The target was a BrnT family toxin from Chloroflexota: MEYKIINHCRCGQVNVYRFWWDEQNIEHIANHGVEPYEAELVIAHARLIRKAGRGKYVAYGQTDSGRYLMVVYAPKDRSRLRVVTARDMTLNEKRQFRN

The starting design was an 89-residue minibinder: MSEEEYKKMKAYLLDKENPSPLSIIKWRAKKMAGSKDEVGEQARIIVKLIKEGKSDEEIAEEIIKLFEIISKNPEKYKEEALKLFLSYL

Co-folded model of the target and the binder:
């Protein structure tokens, strides 16, 4: 199942994709060797997005350096996204992403 | 930088409704503090203020100086600009 996030509301908003970063989620993805900007780029340019249940989404994509990531994110509120986790893709995930 | 740009950037960094830029830059400064160039020197100042428990306003003022350093030599510091200031630019 594939998804694209489409903003249906234009009242007062400036961006479709603003990210919420705090010490907790920054450090969580750092434990997987992932930096905030890498996760942001993957979400912004994702070629494959799946619904993960409970309001969460999984983006699969490559960073500008060619790194293959999966990024789990969820709405923080109406205008912001919170990255829940991010890591390198497994072999099976790369196989699915490439096809 | 102009006084208008300075006030705009300060407001951006200190926005309580959007703490992400400040959080990211604080974290990134710790990783940059090992560099021997002018960016590393400014990063070490920022890290010192964090360790001393200084206010976010004081930290933001030193971050703006880091932005000015990067902006004066954009070809040299292209990676730093992306990693630190992507959402501002």
């Amino acid at each position: 199942m594939e998804y694209k996030i489409i903003n249906h509301c234009r009242c007062g908003q400036v961006n479709v994709y603003r990210f919420w970063w705090d010490e907790q989620n920054i450090e969580h993805i750092a434990n997987h060797g992932v930096e905030p900007y890498e996760a942001e780029l993957v979400i912004a340019h994702a070629r494959l997005i799946r619904k993960a249940g409970r309001g969460k989404y999984v983006a699969y994509g490559q960073t500008d350096s060619g790194r293959y990531l999966m990024v789990v994110y969820a709405p923080k509120d109406r205008s912001r996204l919170r990255v829940v986790t991010a890591r390198d893709m497994t072999l099976n995930e790369k196989r699915q992403f490439r096809n | 930088m102009s006084e208008e740009e300075y006030k705009k950037m300060k407001a951006y960094l200190l926005d309580k409704e959007n703490p992400s830029p400040l959080s990211i830059i604080k974290w990134r400064a710790k990783k940059m503090a090992g560099s021997k160039d002018e960016v590393g020197e400014q990063a070490r100042i920022i890290v010192k203020l964090i360790k001393e428990g200084k206010s976010d306003e004081e930290i933001a003022e030193e971050i703006i100086k880091l932005f000015e350093i990067i902006s004066k030599n954009p070809e040299k510091y292209k990676e730093e600009a992306l990693k630190l200031f992507l959402s501002y630019l």

The site combined a target strand carrying Phe19 and Trp20, loop residues Trp21, Asp22 and Glu35, and helical residues including Ile26, Ala30 and Pro36. The binder met this surface mainly through its second helix. All structures and outcomes here were computed, not measured, and each shift in binding reflects how a structure prediction model rated that variant's interface.

## Mutant 1: serine 20 to tyrosine

Ser20, in binder helix 2, hydrogen-bonded to the backbone of the target's Phe19 and Trp21 and lay against Trp21. With tyrosine there, computed binding went down sharply, and the starting design remained the running best. The model could not place the mutant reliably. A small hydroxyl so close to the target backbone probably left no room for a ring.

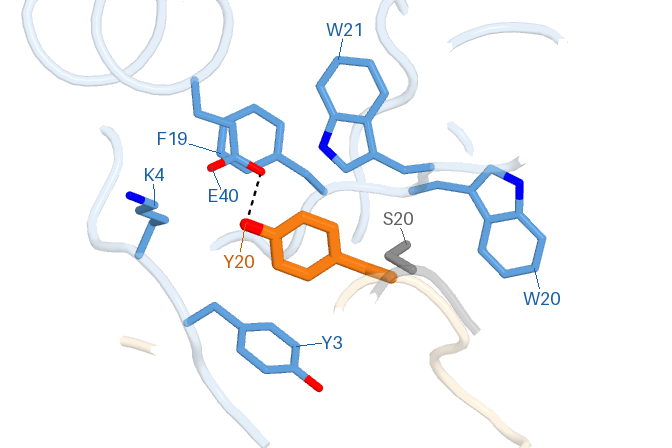
Serine 20 (gray) to tyrosine (orange), with target residues including Phe19, Trp20 and Trp21 in blue. Each close-up shows one of several predicted models, with close polar atoms joined by dashes; some don't hold up in repeat predictions, and the text doesn't count them.

## Mutant 2: proline 19 to tyrosine

Binder Pro19 rested on the target's Trp20. The tyrosine mutant scored below the running best, and its position on the target was uncertain. Proline's compact ring often sits well on an aromatic face, an arrangement the larger side chain may have spoiled.

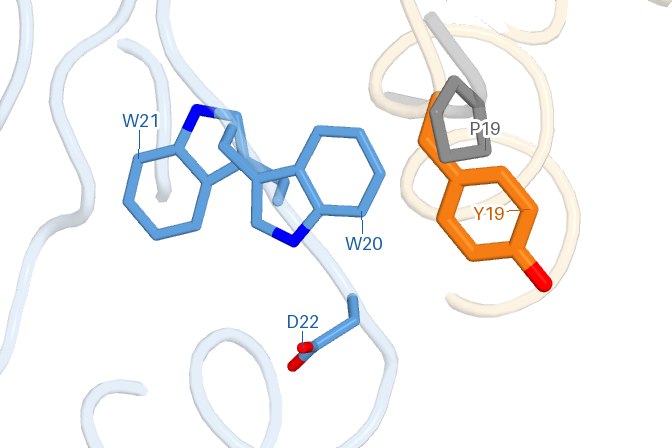
Proline 19 to tyrosine, beside target Trp20, Trp21 and Asp22.

## Mutant 3: arginine 28 to aspartate

Arg28, further along binder helix 2, formed a salt bridge with the target's Glu35. Aspartate was predicted to be damaging. No dependable complex emerged, but repulsion between two carboxylates was a plausible cause.

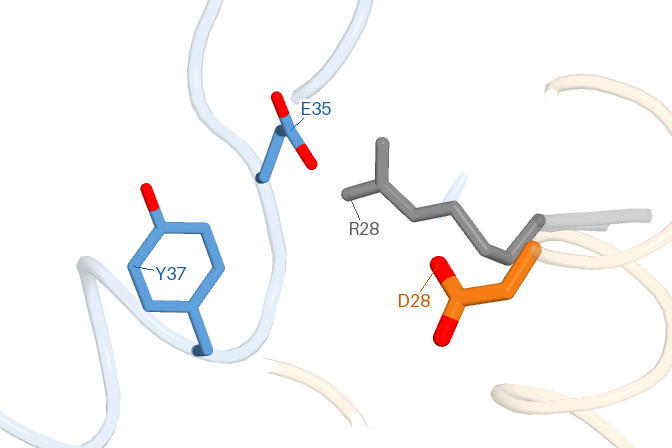
Arginine 28 to aspartate, with target Glu35 and Tyr37.

## Mutant 4: asparagine 18 to methionine

Asn18, in the binder loop before helix 2, only grazed the target's Arg18 and Phe19. Predicted affinity rose with methionine, and this mutant became the running best. Met18 lay against target Arg18, Trp20 and Arg80, while binder Ser87 gained contact with target Met1. The longer, nonpolar side chain probably suited the tryptophan ring and the hydrocarbon stems of the arginines.

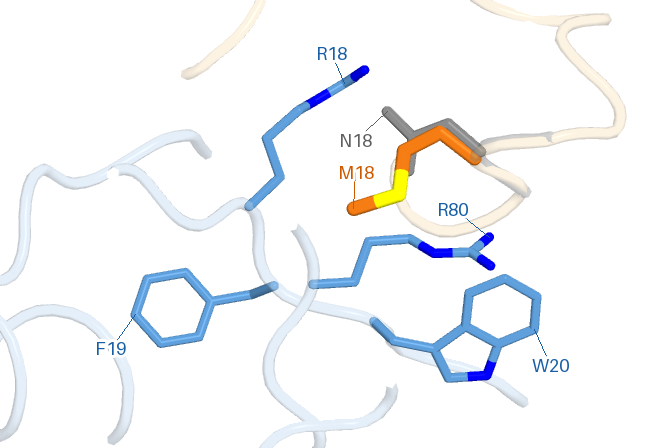
Asparagine 18 to methionine, among target Arg18, Phe19, Trp20 and Arg80.

## Mutant 5: isoleucine 24 to tyrosine

Ile24, in binder helix 2, nestled against the target's Trp21 and Pro36. By the model, the tyrosine mutant was far less likely to bind. It had no trustworthy placement, perhaps because this nonpolar space could not hold a long ring with a polar tip.

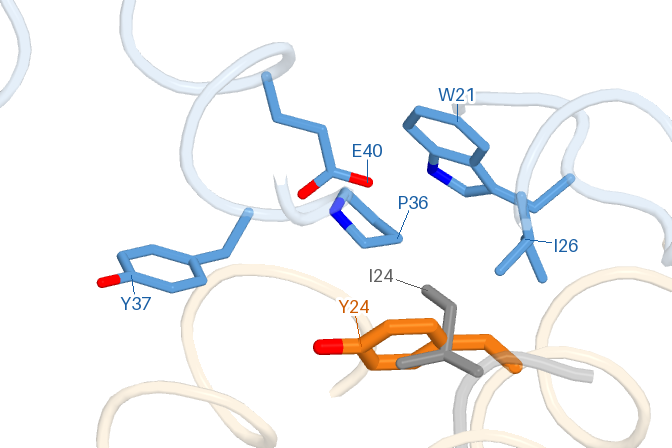
Isoleucine 24 to tyrosine, near target Trp21, Ile26 and Pro36.

## Mutant 6: arginine 28 to tyrosine

This change removed the positive charge that binder Arg28 offered to target Glu35. It was predicted to be tolerated, scoring about level with the running best, which kept arginine. Tyr28 hydrogen-bonded to Glu35, suggesting that a salt bridge was not essential here.

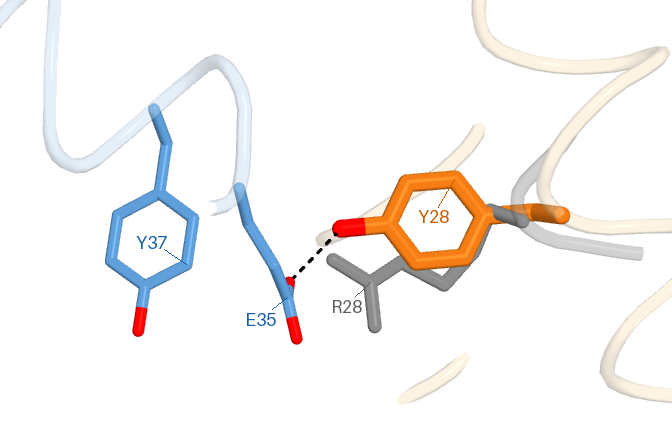
Arginine 28 to tyrosine, with target Glu35 and Tyr37.

## Mutant 7: arginine 28 to glutamine

Glutamine put a neutral amide where binder Arg28 had paired with target Glu35. Computed binding went down. Gln28 hydrogen-bonded to Glu35 just as tyrosine had, so the contacts did not explain the difference. The greater reach of arginine and tyrosine may have mattered.

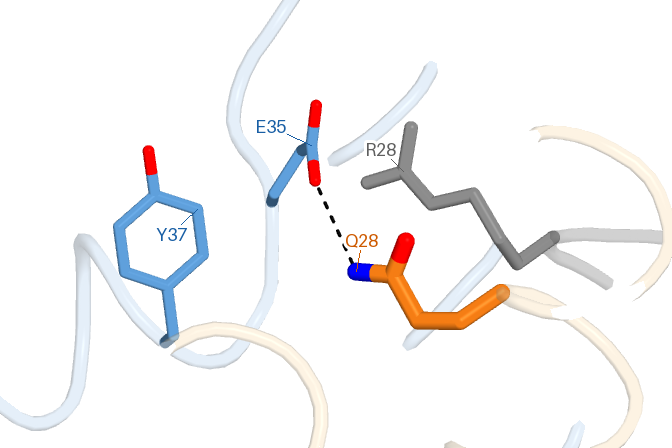
Arginine 28 to glutamine, with target Glu35 and Tyr37.

## Mutant 8: serine 20 to glutamate

Glutamate replaced the binder serine that bonded to the backbone of target Phe19 and Trp21. Predicted affinity fell steeply, and the model found no convincing arrangement. Glutamate is longer and, when charged, cannot donate a hydrogen bond, so it probably could not reproduce serine's fit.

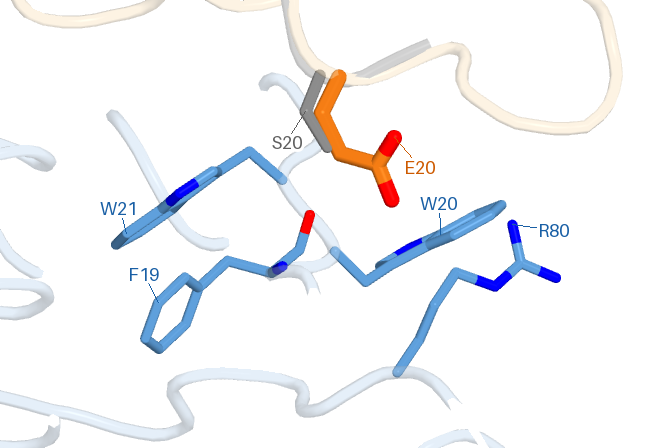
Serine 20 to glutamate, near target Phe19, Trp21 and Arg80.

## Mutant 9: serine 23 to alanine

In the running best, Ser23 of helix 2 touched the target's Asp22 and hydrogen-bonded to the backbone of its Trp21. Alanine left computed binding essentially unchanged and was not carried forward. Ala23 kept the Asp22 contact without the hydrogen bond, so this hydroxyl appeared dispensable.

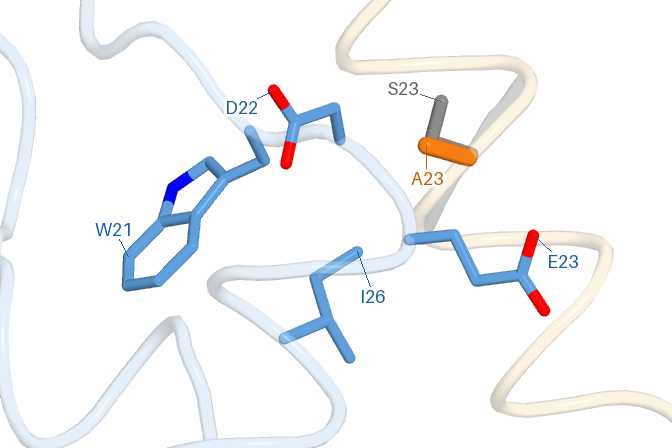
Serine 23 to alanine, beside target Trp21 and Asp22.

## Mutant 10: serine 87 to phenylalanine

Ser87, in binder helix 5, leaned on the target's Met1 and hydrogen-bonded to its backbone. The phenylalanine mutant scored about the same as the running best, and serine stayed. Phe87 still touched Met1 but lost the hydrogen bond, and binder Met18 lost contact with target Trp20. Any benefit from the ring may have been offset by those losses.

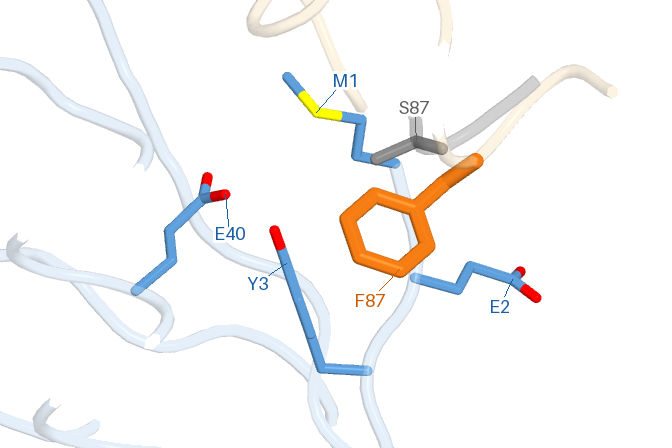
Serine 87 to phenylalanine, near target Met1, Tyr3 and Glu40.

## Mutant 11: serine 20 to glutamine

Glutamine offered an uncharged hydrogen-bond donor where binder Ser20 met the backbone of target Phe19 and Trp21. It was predicted to be severely damaging, and the binding mode was left unresolved. Aromatic, acidic and neutral polar replacements had all fared alike, pointing to size as the likely constraint.

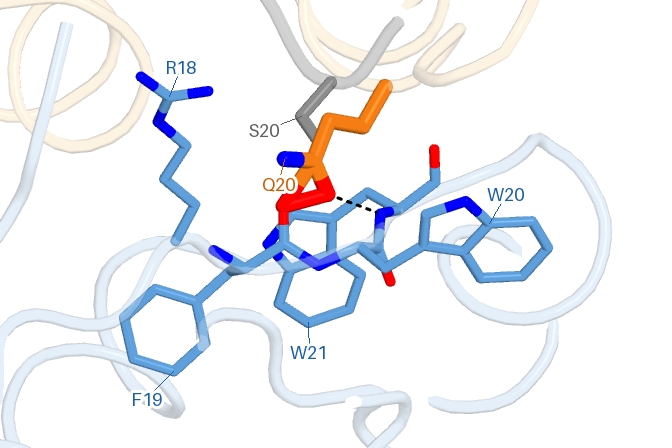
Serine 20 to glutamine, beside target Phe19, Trp20 and Trp21.

## Mutant 12: leucine 86 to tyrosine

Leu86, in binder helix 5, contacted the target's Met1. Tyrosine was predicted to be advantageous and joined Met18 in the running best. Tyr86 lay against target Tyr37 and Glu40 and hydrogen-bonded to Glu40, while binder Leu82 also reached Tyr37. The ring probably helped by engaging this target helix.

Contacts shifted along binder helix 2 as well. Ile24 met target Ile26, and Ser23 lost its backbone hydrogen bond. Trp27 gained a hydrogen bond to target Glu27 while parting from Glu35 and Pro36.

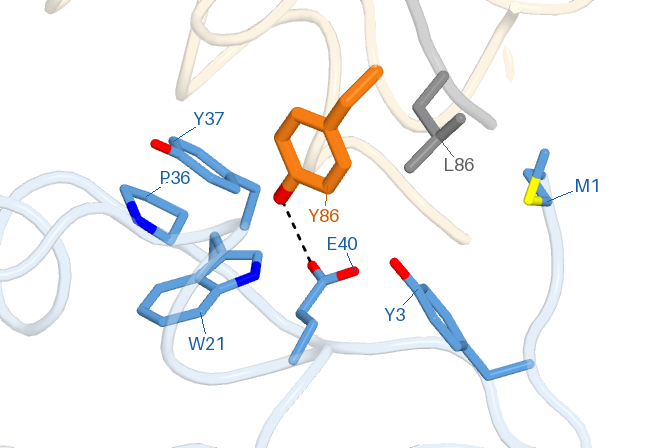
Leucine 86 to tyrosine, with target Met1, Tyr37 and Glu40.

## Mutant 13: tryptophan 27 to leucine

Binder Trp27 covered the target's Ile26 and Ala30 and hydrogen-bonded to its Glu27. The leucine mutant scored far below the running best and could not be positioned with confidence. Although nonpolar, leucine lacks the broad face and NH donor of the indole ring, and either loss could have mattered.

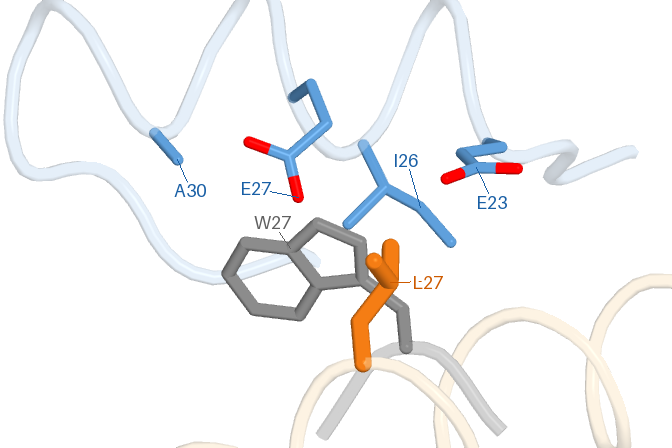
Tryptophan 27 to leucine, near target Ile26, Glu27 and Ala30.

## Mutant 14: serine 23 to isoleucine

By now, binder Ser23 made only glancing contact with target Trp21, Asp22 and Ile26. Computed binding went up with isoleucine, which was carried into the running best. Ile23 pressed against Asp22, probably filling space that serine and alanine left open.

Elsewhere, binder Lys30 formed a salt bridge with target Glu23, and Trp27 settled against target Glu27. Binder Tyr86 gained target Leu41 but lost both its packing and its hydrogen bond with Glu40. The benefit may therefore have been spread across the interface.

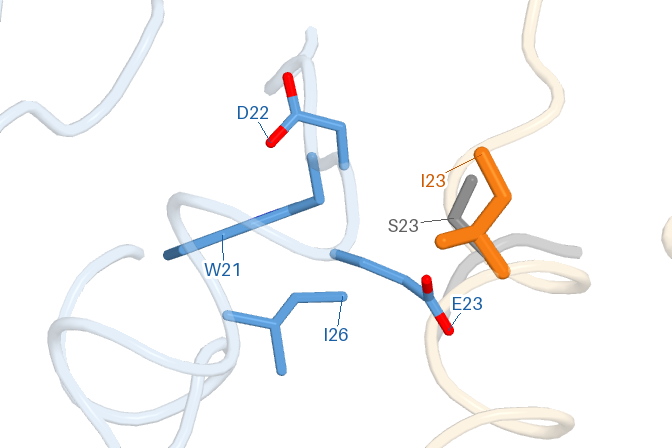
Serine 23 to isoleucine, among target Trp21, Asp22, Glu23 and Ile26.

## Mutant 15: lysine 30 to arginine

Lys30, in binder helix 2, paired with the target's Glu23. Predicted affinity held about steady with arginine, and lysine was retained. Arg30 made no lasting contact with the target, suggesting that this salt bridge contributed little.

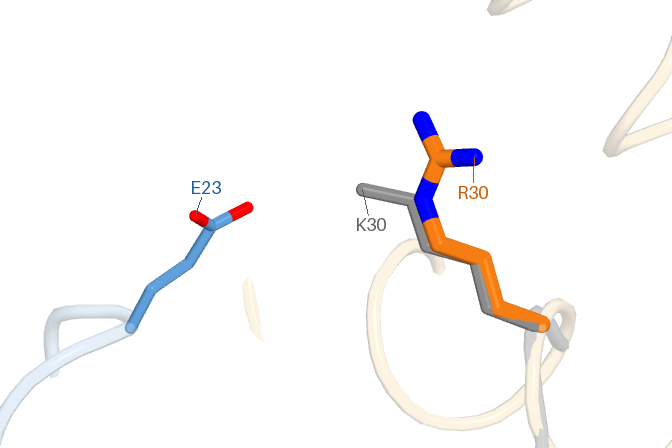
Lysine 30 to arginine, with target Glu23.

## Mutant 16: lysine 83 to asparagine

Lys83, in binder helix 5, lay alongside the target's Glu35. The asparagine mutant was less likely to bind, by the model. Asn83 still touched Glu35, so the contacts gave no clear explanation. A positive charge near this acidic residue may have helped even without a salt bridge.

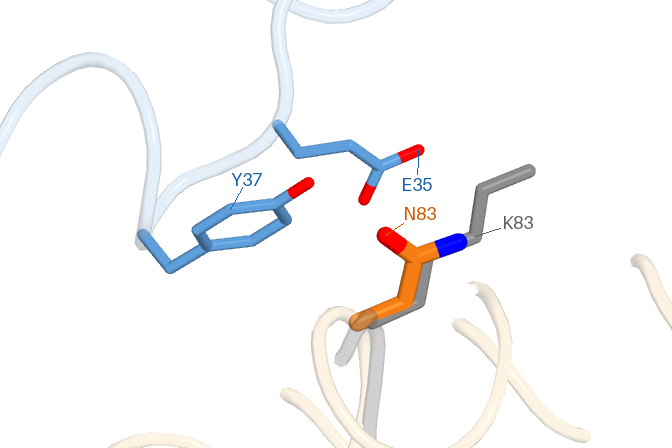
Lysine 83 to asparagine, near target Glu35 and Tyr37.

## Mutant 17: tyrosine 86 to phenylalanine

This change removed the hydroxyl from binder Tyr86, which now sat against target Met1, Tyr37 and Leu41. It was predicted to be tolerated, with no real gain or loss, and tyrosine stayed. Phe86 kept the same partners, implying that the advantage over leucine came from the ring.

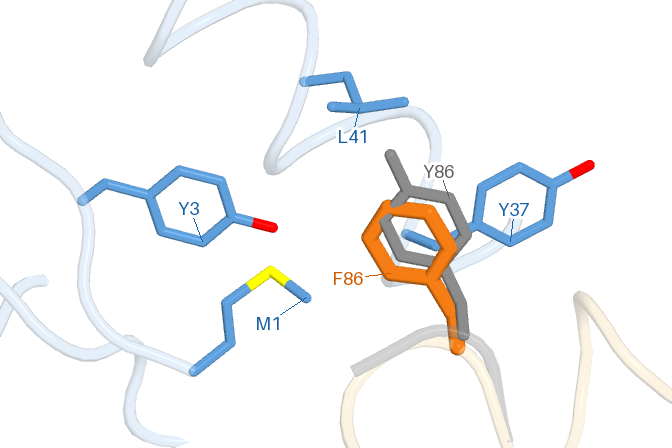
Tyrosine 86 to phenylalanine, with target Met1, Tyr37 and Leu41.

## What the predictions favored

The best design overall was: MSEEEYKKMKAYLLDKEMPSPLIIIKWRAKKMAGSKDEVGEQARIIVKLIKEGKSDEEIAEEIIKLFEIISKNPEKYKEEALKLFYSYL

It combined asparagine 18 to methionine, serine 23 to isoleucine and leucine 86 to tyrosine. It scored far above the starting design, and its interface was modelled with confidence.

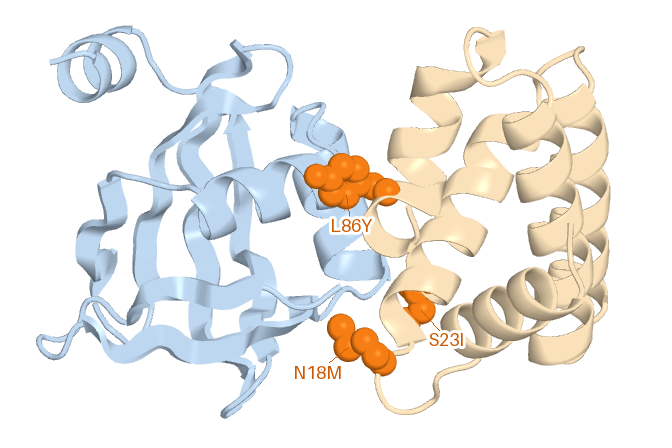
The whole final complex, with the target pale blue, the binder pale orange and side chains that differ from the start as orange spheres.

The predictions favored a binder anchored through helix 2, with a small serine at position 20 bonding to the target backbone, a compact nonpolar isoleucine at 24, and a broad tryptophan at 27 over target Ile26 and Ala30. Around that core, they preferred methionine at 18 and proline at 19 against target Trp20, isoleucine at 23 against target Asp22, and an aromatic ring at 86 against target Tyr37. Near target Glu35, arginine or tyrosine suited position 28 and lysine suited 83, whereas positions 30 and 87 accepted the replacements tried.

The changes most to avoid, by the model, were larger side chains at 20, tyrosine at 24 and leucine at 27. Tyrosine at 19, aspartate or glutamine at 28, and asparagine at 83 carried smaller but clear predicted costs.